The target is dTDP-4-dehydrorhamnose 3,5-epimerase from the Patescibacteria group.

Target sequence: MKKEIAKKVLTKDSSGRENGFLLEILKSLDGKKTEVYLISATPKSSKGFHLHRRRASRYVCVRGSVRVTGYEFRNGAWEREVITLDSIGDSLYIPTNVATLIENIGEEDVWLINCPIPAYDSQDKDEQVEYSLDELKKGVRK

Starting minibinder sequence: SRLQEEIVSVLSQIEEIMVEQGASENFKEFMRFLKDLARNPRYHKLLKAIVRVVFGAIEEDTKNERLKELIRRLERLVEAS

Folding the sequences together gives this model.
């Protein structure tokens, strides 16, 4: 018998520091919209802020605890919401146009399942947008 | 238990169809993980959440009626557990 390890893509923050991995669980096929990833975040690391113009996401907490900060533009300003996923099985829906940061504020790796809907479309060039906290605080809208 | 064994059986049938449709080795590892969750009651909440999120999306997306039927059965079984 042979144990095989699924391929992982190491991820880094904007400063080049390793912050976890991404693993494709279910790859979108031609004509299908479903895509599923496993995302990790190492202790004290973060990922984001990411905004999707046309893709909503659902997270499921598999391991650890994560603090999720979302910014949604309303009435001329970015409005902040914070939600913690701290029990395995906790789930979160993230609608389109919410700039989202996930933070591992704990001492162990966080693992999240991410199910975006629809799947990635390489022809949609402006679908994903990156924000810094400073840009959000200043009311920048990309 | 009988319910756990039925959940594992349905997961295996879903896996077979998905692999025939081109699902990867990573998906097969994921299905093994779900079968392990099904046999451990402490992970019941996690299994329910994964089934609802992941297989709910697959059910909505697929045109395969057998796969839809199996997913609906899986949803009922995990809700009963």
């Amino acid at each position: 018998m042979k144990k095989e390890i699924a391929k992982k893509v190491l991820t880094k923050d904007s400063s080049g520091r390793e912050n976890g991995f991404l693993l494709e669980i279910l790859k979108s096929l031609d004509g299908k919209k479903t895509e599923v990833y496993l995302i990790s975040a190492t202790p004290k690391s973060s990922k984001g802020f990411h905004l999707h113009r046309r893709r909503a996401s659902r997270y499921v907490c598999v391991r650890g605890s994560v603090r999720v900060t979302g910014y949604e533009f309303r009435n001329g300003a970015w409005e902040r919401e914070v939600i913690t996923l701290d029990s395995i099985g906790d789930s979160l829906y993230i609608p389109t146009n919410v700039a989202t940061l996930i933070e591992n504020i704990g001492e162990e790796d966080v693992w999240l399942i991410n199910c975006p809907i629809p799947a990635y479309d390489s022809q949609d060039k402006d679908e994903q947008v990156e924000y810094s906290l400073d840009e959000l605080k200043k009311g920048v809208r990309k | 238990s009988r319910l756990q064994e039925e959940i594992v059986s349905v997961l295996s049938q879903i896996e077979e169809i998905m692999v025939e449709q081109g699902a990867s080795e990573n998906f097969k590892e994921f299905m093994r993980f779900l079968k392990d969750l099904a046999r451990n009651p402490r992970y019941h909440k996690l299994l329910k959440a994964i089934v609802r999120v992941v297989f709910g999306a697959i059910e909505e997306d697929t045109k395969n009626e057998r796969l839809k039927e199996l997913i609906r059965r899986l949803e009922r079984l995990v809700e009963a557990s």

Every structure and binding outcome here is predicted by computation, not measured.

## Trial 1: Ala23→Arg

Ala23 sits in a binder loop and only grazes the target's Leu26. Replacing it with arginine is expected to hurt binding, so the starting design remains the current lead. The arginine finds no lasting partner, perhaps because a long, charged side chain has little to gain beside a leucine.

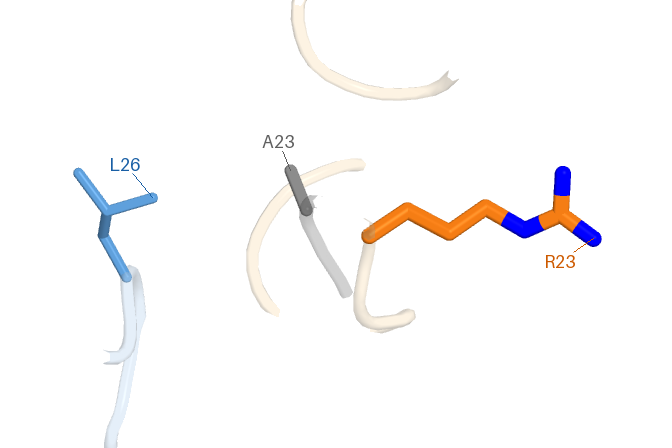
Ala23→Arg near target Leu26, with the old side chain in gray, the new one in orange and target residues in blue. Each close-up shows one of several predicted models, with close polar atoms joined by dashes; the discussion ignores those that don't recur across predictions.

## Trial 2: Asp61→Glu

Asp61, in binder helix 3, rests against target Lys32 and Lys33 and hydrogen-bonds to the Lys33 backbone and to both backbone and side chain of Thr34. Glutamate here is expected to hurt badly. It keeps only a packing contact with Lys33. Since the charge is unchanged, the extra methylene probably pushes the carboxylate out of hydrogen-bonding position.

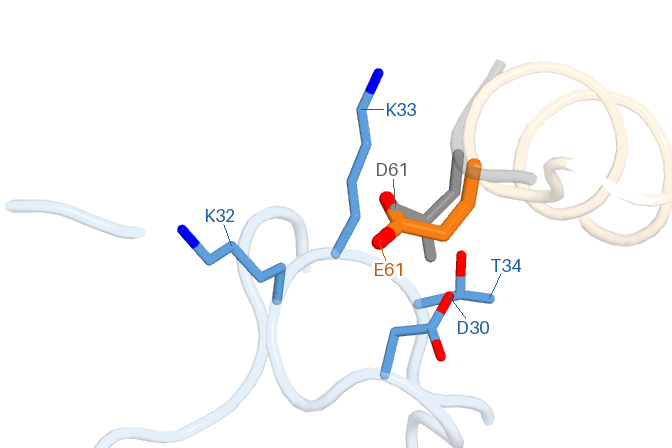
Asp61→Glu beside target Asp30, Lys32, Lys33 and Thr34.

## Trial 3: Asp61→Trp

The same binder aspartate, with its hydrogen bonds to target Lys33 and Thr34, now becomes tryptophan. The mutation is expected to hurt severely. Trp61 lies against target Glu35 instead, and binder Ala57 and Ile58 both lose hold of target Thr34. The bulky ring seems unable to replace the polar bonds and may also displace its neighbors.

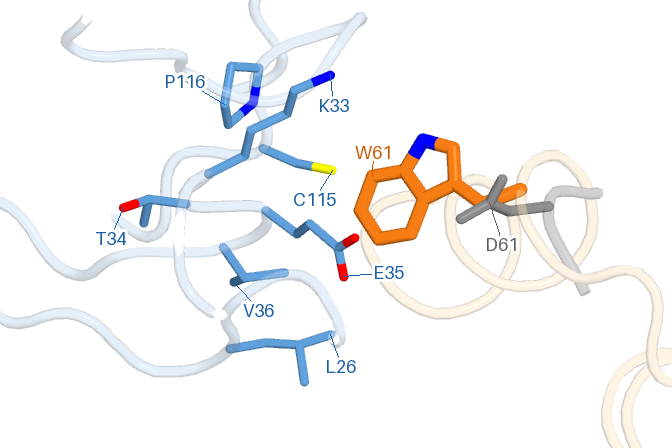
Asp61→Trp among target residues including Lys33, Thr34 and Glu35.

## Trial 4: Phe33→Ala/Leu46→Gly

Binder Phe33, in helix 2, brushes target Val62, while Leu46, in helix 3, packs against target Val62 and Gly89. Shrinking both is expected to hurt.

Ala33 only skims target Trp111, and Gly46 target Val62 and Ile88. The binder shifts, reaching target Ala6 and Lys7 but giving up contacts with Ile25, Leu26 and Gly89. Lost hydrophobic bulk and a helix loosened by glycine could both contribute.

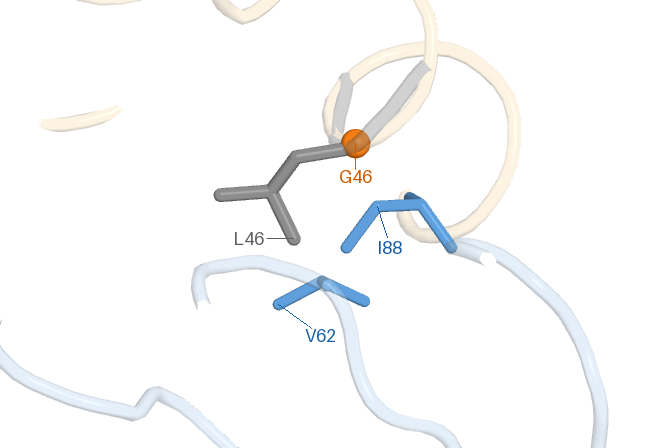
Leu46→Gly near target Val62 and Ile88, with the old binder laid onto the new pose.

## Trial 5: Gln21→Met

In binder helix 1, Gln21 hydrogen-bonds to target Lys32. Methionine is expected to help, and this variant becomes the current lead.

Met21 settles against target Leu29 and Asp30. Binder Met18 now reaches Leu29 too, and Asp61 adds contact with target Gly31 and a hydrogen bond to the Lys32 backbone, although binder Ile58 leaves target Thr34. Covering a leucine with flexible, nonpolar side chains is probably worth more than a hydrogen bond that competes with water.

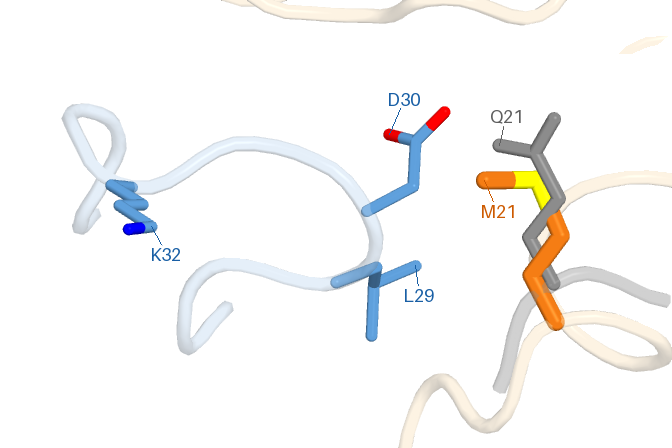
Gln21→Met beside target Leu29, Asp30 and Lys32.

## Trial 6: Phe30→Arg

Phe30 projects from binder helix 2 onto target Ile25 and Ile113. An arginine in its place is expected to hurt greatly. The binder can no longer be placed reliably on the target, plausibly because burying a charge between isoleucines is costly.

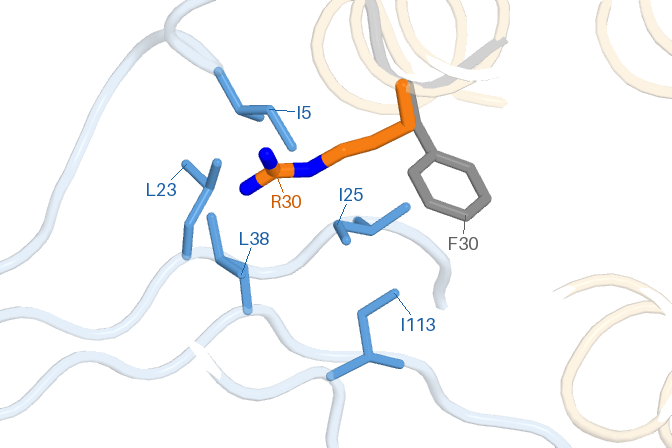
Phe30→Arg laid onto the earlier design's pose, near target residues including Ile25 and Ile113.

## Trial 7: Ala23→Pro/Phe33→Asn

In the current lead, loop residue Ala23 lightly touches target Leu29, and Phe33 grazes target Val62. Together these mutations are expected to hurt badly, and no dependable bound arrangement emerges. Such faint contacts hardly explain the loss. Proline may distort the loop, or the binder's own fold may need the phenylalanine.

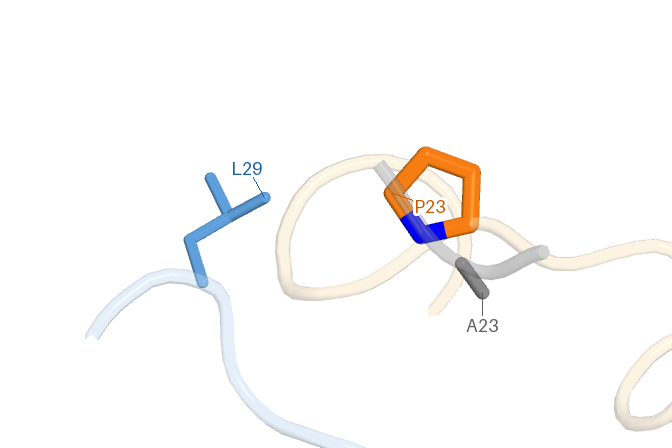
Ala23→Pro near target Leu29.

## Trial 8: Leu46→Val/Asn64→Arg

Binder Leu46 contacts target Val62, Ile88 and Gly89, while Asn64, in a binder loop, just reaches target Asp30. The pair is expected to hurt.

Both new residues keep those partners. Elsewhere, binder Ile50 gains target Val62, but Val53 loses target Cys115 and Asp61 its bond to the target's Lys32 backbone. Helix 3 may sit differently, though neither mutation can be singled out.

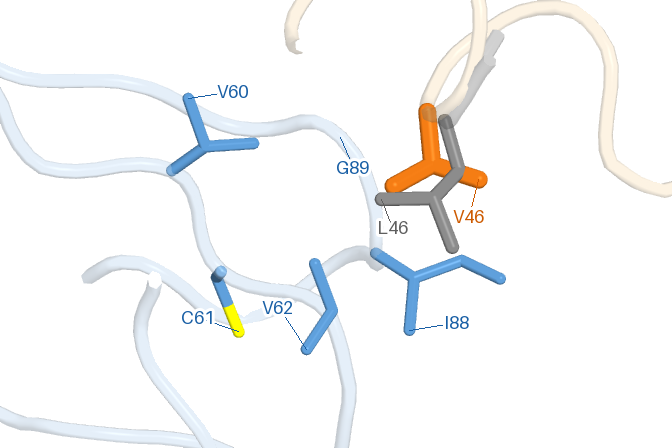
Leu46→Val among target residues including Val62, Ile88 and Gly89.

## Trial 9: Ala49→Met

Ala49, in binder helix 3, lies against target Gly89. Enlarging it to methionine is expected to hurt. Met49 reaches target Val60 and Ser91, but binder Lys45 loses a hydrogen bond to target Ser87. A small residue here probably lets the helix approach more closely, so a longer reach need not mean a better fit.

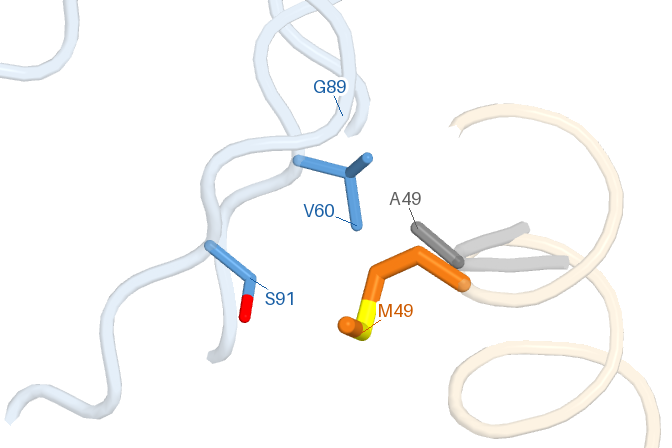
Ala49→Met beside target Val60, Gly89 and Ser91.

## Trial 10: Asn26→Ala

Asn26, in binder helix 2, touches target Leu23 and hydrogen-bonds to the Glu24 backbone. Alanine is expected to make little difference, and the current lead stands. Ala26 merely brushes target Ala6, Glu24 and Ile25. The lost bond apparently contributes little, perhaps because water serves that backbone equally well.

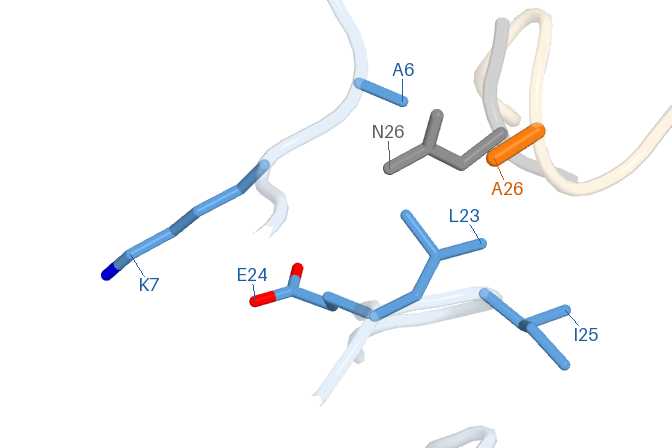
Asn26→Ala near target Ala6, Lys7, Leu23, Glu24 and Ile25.

## Trial 11: Met18→Pro/Asp36→Gln

Binder Met18, in helix 1, covers target Leu26 and Leu29, whereas Asp36, in helix 2, has no regular target partner. This combination is expected to hurt considerably.

Neither new residue holds a contact, and binder Met21 loses target Leu29 and Asp30, although Ala49 gains target Val60. Proline disrupts helices and is the likelier culprit, but it is not tested alone.

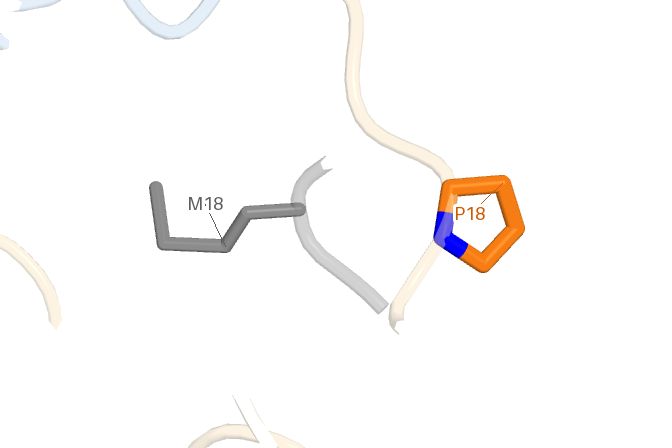
Met18→Pro, with the old binder laid onto the new pose and no target residue close enough to draw.

## Trial 12: Phe30→Tyr

This mutation adds a hydroxyl to the binder ring that rests on target Ile25 and Ile113. It is expected to hurt. Tyr30 keeps both partners, so lost contacts are not the explanation. As with arginine, this nonpolar patch probably disfavors a polar group, and space may also be tight.

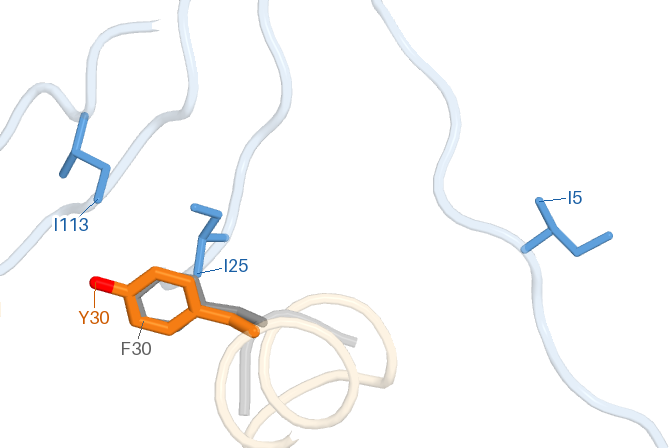
Phe30→Tyr beside target Ile5, Ile25 and Ile113.

## Trial 13: Asn26→Ala/Val78→Ala

Binder Asn26, which contacts target Leu23 and Glu24, is trimmed along with Val78, a helix 4 residue with no stable target contact. Predicted binding is essentially unchanged, and neither mutation is kept. Ala26 again makes only glancing contacts and Ala78 has no lasting ones, suggesting that the valine is also dispensable.

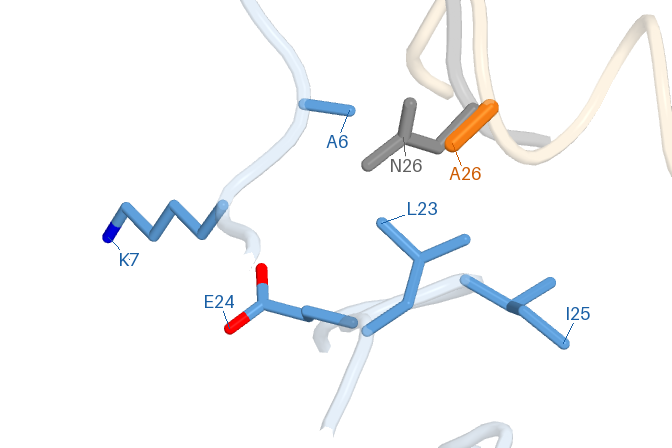
Asn26→Ala in the double mutant, near target residues including Ala6, Glu24 and Ile25.

## Trial 14: Leu46→Val/Ile58→Thr

Both positions lie in binder helix 3: Leu46 meets target Val62, Ile88 and Gly89, and Ile58 meets target Leu26. Changing them together is expected to hurt.

Val46 retains its partners, but Thr58 only grazes target Leu26 and Thr34. Binder Lys45 loses its bond to target Ser87, while Ala49 gains target Val60. Poorer cover of Leu26 may matter, as may the valine shared with trial 8.

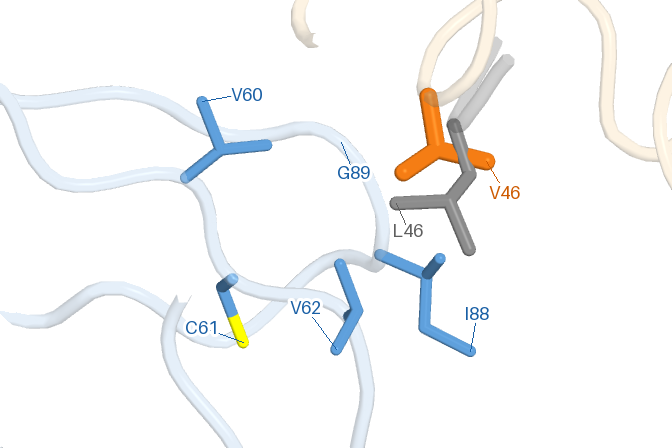
Leu46→Val beside target Val60, Cys61, Val62, Ile88 and Gly89.

## Trial 15: Phe27→Glu

Phe27, in binder helix 2, leans on target Leu26 and shares a backbone-to-backbone hydrogen bond with Ile25. The switch to glutamate is expected to hurt sharply.

Glu27 still touches Leu26, now joined by binder Phe30, but bonds to the target's Lys27 backbone instead. Binder Val53 loses target Cys115, and Asp61 its bond to target Lys32. A carboxylate is probably a poor substitute for an aromatic ring against leucine.

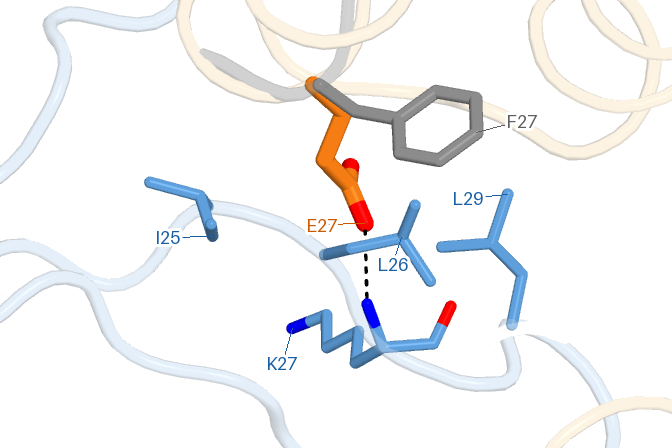
Phe27→Glu beside target Ile25, Leu26, Lys27 and Leu29.

## Trial 16: Met18→Ala/Asn26→Ala

Binder Met18 spans target Leu26 and Leu29, and Asn26 contacts target Leu23 and Glu24. Alanine at both positions is expected to hurt.

Ala18 keeps only Leu29 and Ala26 makes faint contacts, though binder Ser24 gains a hydrogen bond to the target's Ile25 backbone. Because Asn26→Ala alone is about neutral, the cost probably comes from removing methionine's reach to Leu26.

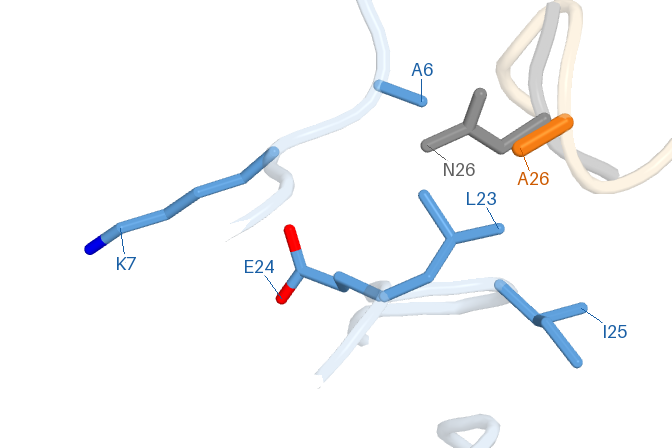
Asn26→Ala with target Ala6, Lys7, Leu23, Glu24 and Ile25.

## Trial 17: Glu25→Gln/Arg52→Asp

Glu25, in binder helix 2, has no consistent target contact, while Arg52, in helix 3, hydrogen-bonds to target Ser91. The pair is expected to help, and both mutations join the current lead.

Neither new residue engages the target steadily. Binder Ala49 gains target Val60, and Asp61 loses its bond to target Lys32, so the contacts do not explain the improvement. Altered charge balance or removal of the bulky arginine may contribute, but neither mutation can take sole credit.

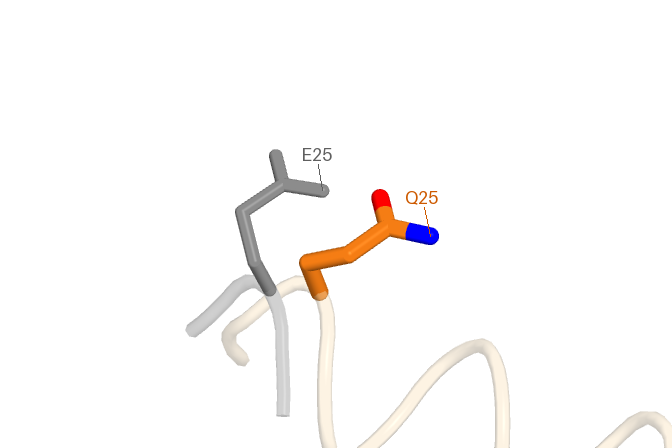
Glu25→Gln, with no target residue close enough to draw.

## Trial 18: Leu46→Ile/Asp61→Asn

Binder Leu46 sits against target Val62, Ile88 and Gly89. Binder Asp61 touches target Gly31 and hydrogen-bonds with Lys33 and Thr34. These mutations are expected to hurt heavily, leaving the current lead in place.

Ile46 loses Gly89, and Asn61 only brushes target Lys32 and Thr34. Other binder residues gain contacts with target Val62 and Leu29 but lose them with Ser87 and Cys115. Given trials 2 and 3, losing aspartate's hydrogen bonds is the likeliest cause, though isoleucine may contribute.

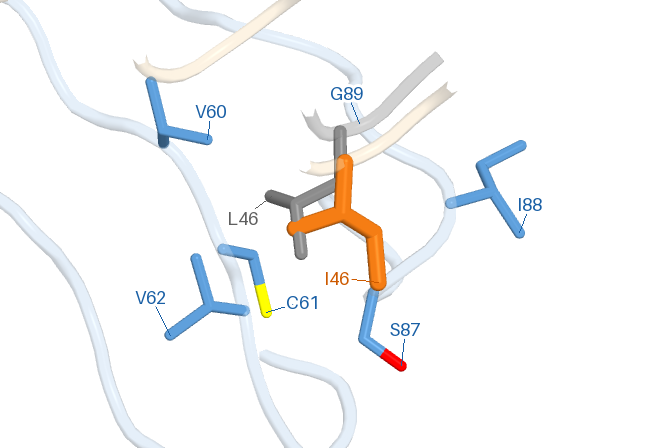
Leu46→Ile among target residues including Val62, Ser87, Ile88 and Gly89.

## The final design

The best design carries Gln21→Met/Glu25→Gln/Arg52→Asp and is predicted to bind far better than the starting one, with a confidently modelled interface.

Final sequence: SRLQEEIVSVLSQIEEIMVEMGASQNFKEFMRFLKDLARNPRYHKLLKAIVDVVFGAIEEDTKNERLKELIRRLERLVEAS

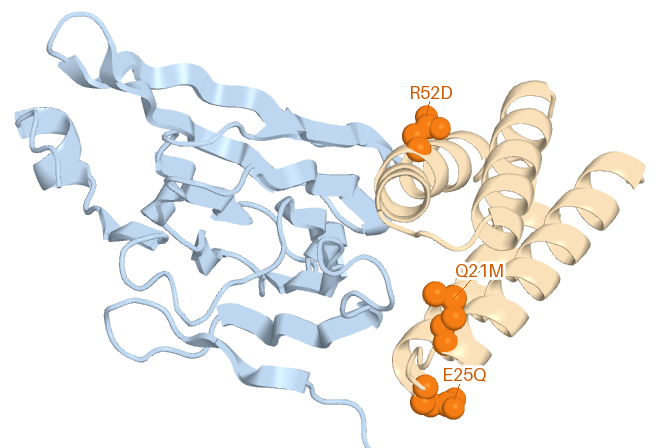
The final complex, with the target in pale blue, the binder in pale orange and side chains that differ from the start as orange spheres.

## What this target wants

The predictions favor a broad nonpolar face with a precise polar anchor. On the binder, methionines at 18 and 21 together cover target Leu26 and Leu29, while phenylalanines at 27 and 30 cover target Ile25, Leu26 and Ile113. The anchor is binder Asp61, whose short carboxylate side chain appears well matched to target Lys33 and Thr34.

Along binder helix 3, the favored design keeps a small Ala49, a salt bridge from Lys45 to target Asp90, and aliphatic side chains at 46, 50, 53, 54 and 58. Leucine is the safest choice at 46, although it is never changed alone. Binder Gln25 and Asp52 are favored as a pair, and positions 26 and 78 tolerate alanine.

The predictions argue against charged or polar replacements for the interface phenylalanines, arginine at binder position 23, extra bulk at 49, and lengthening or neutralizing Asp61. Less certainly, they also discourage proline or glycine in the contacting helices.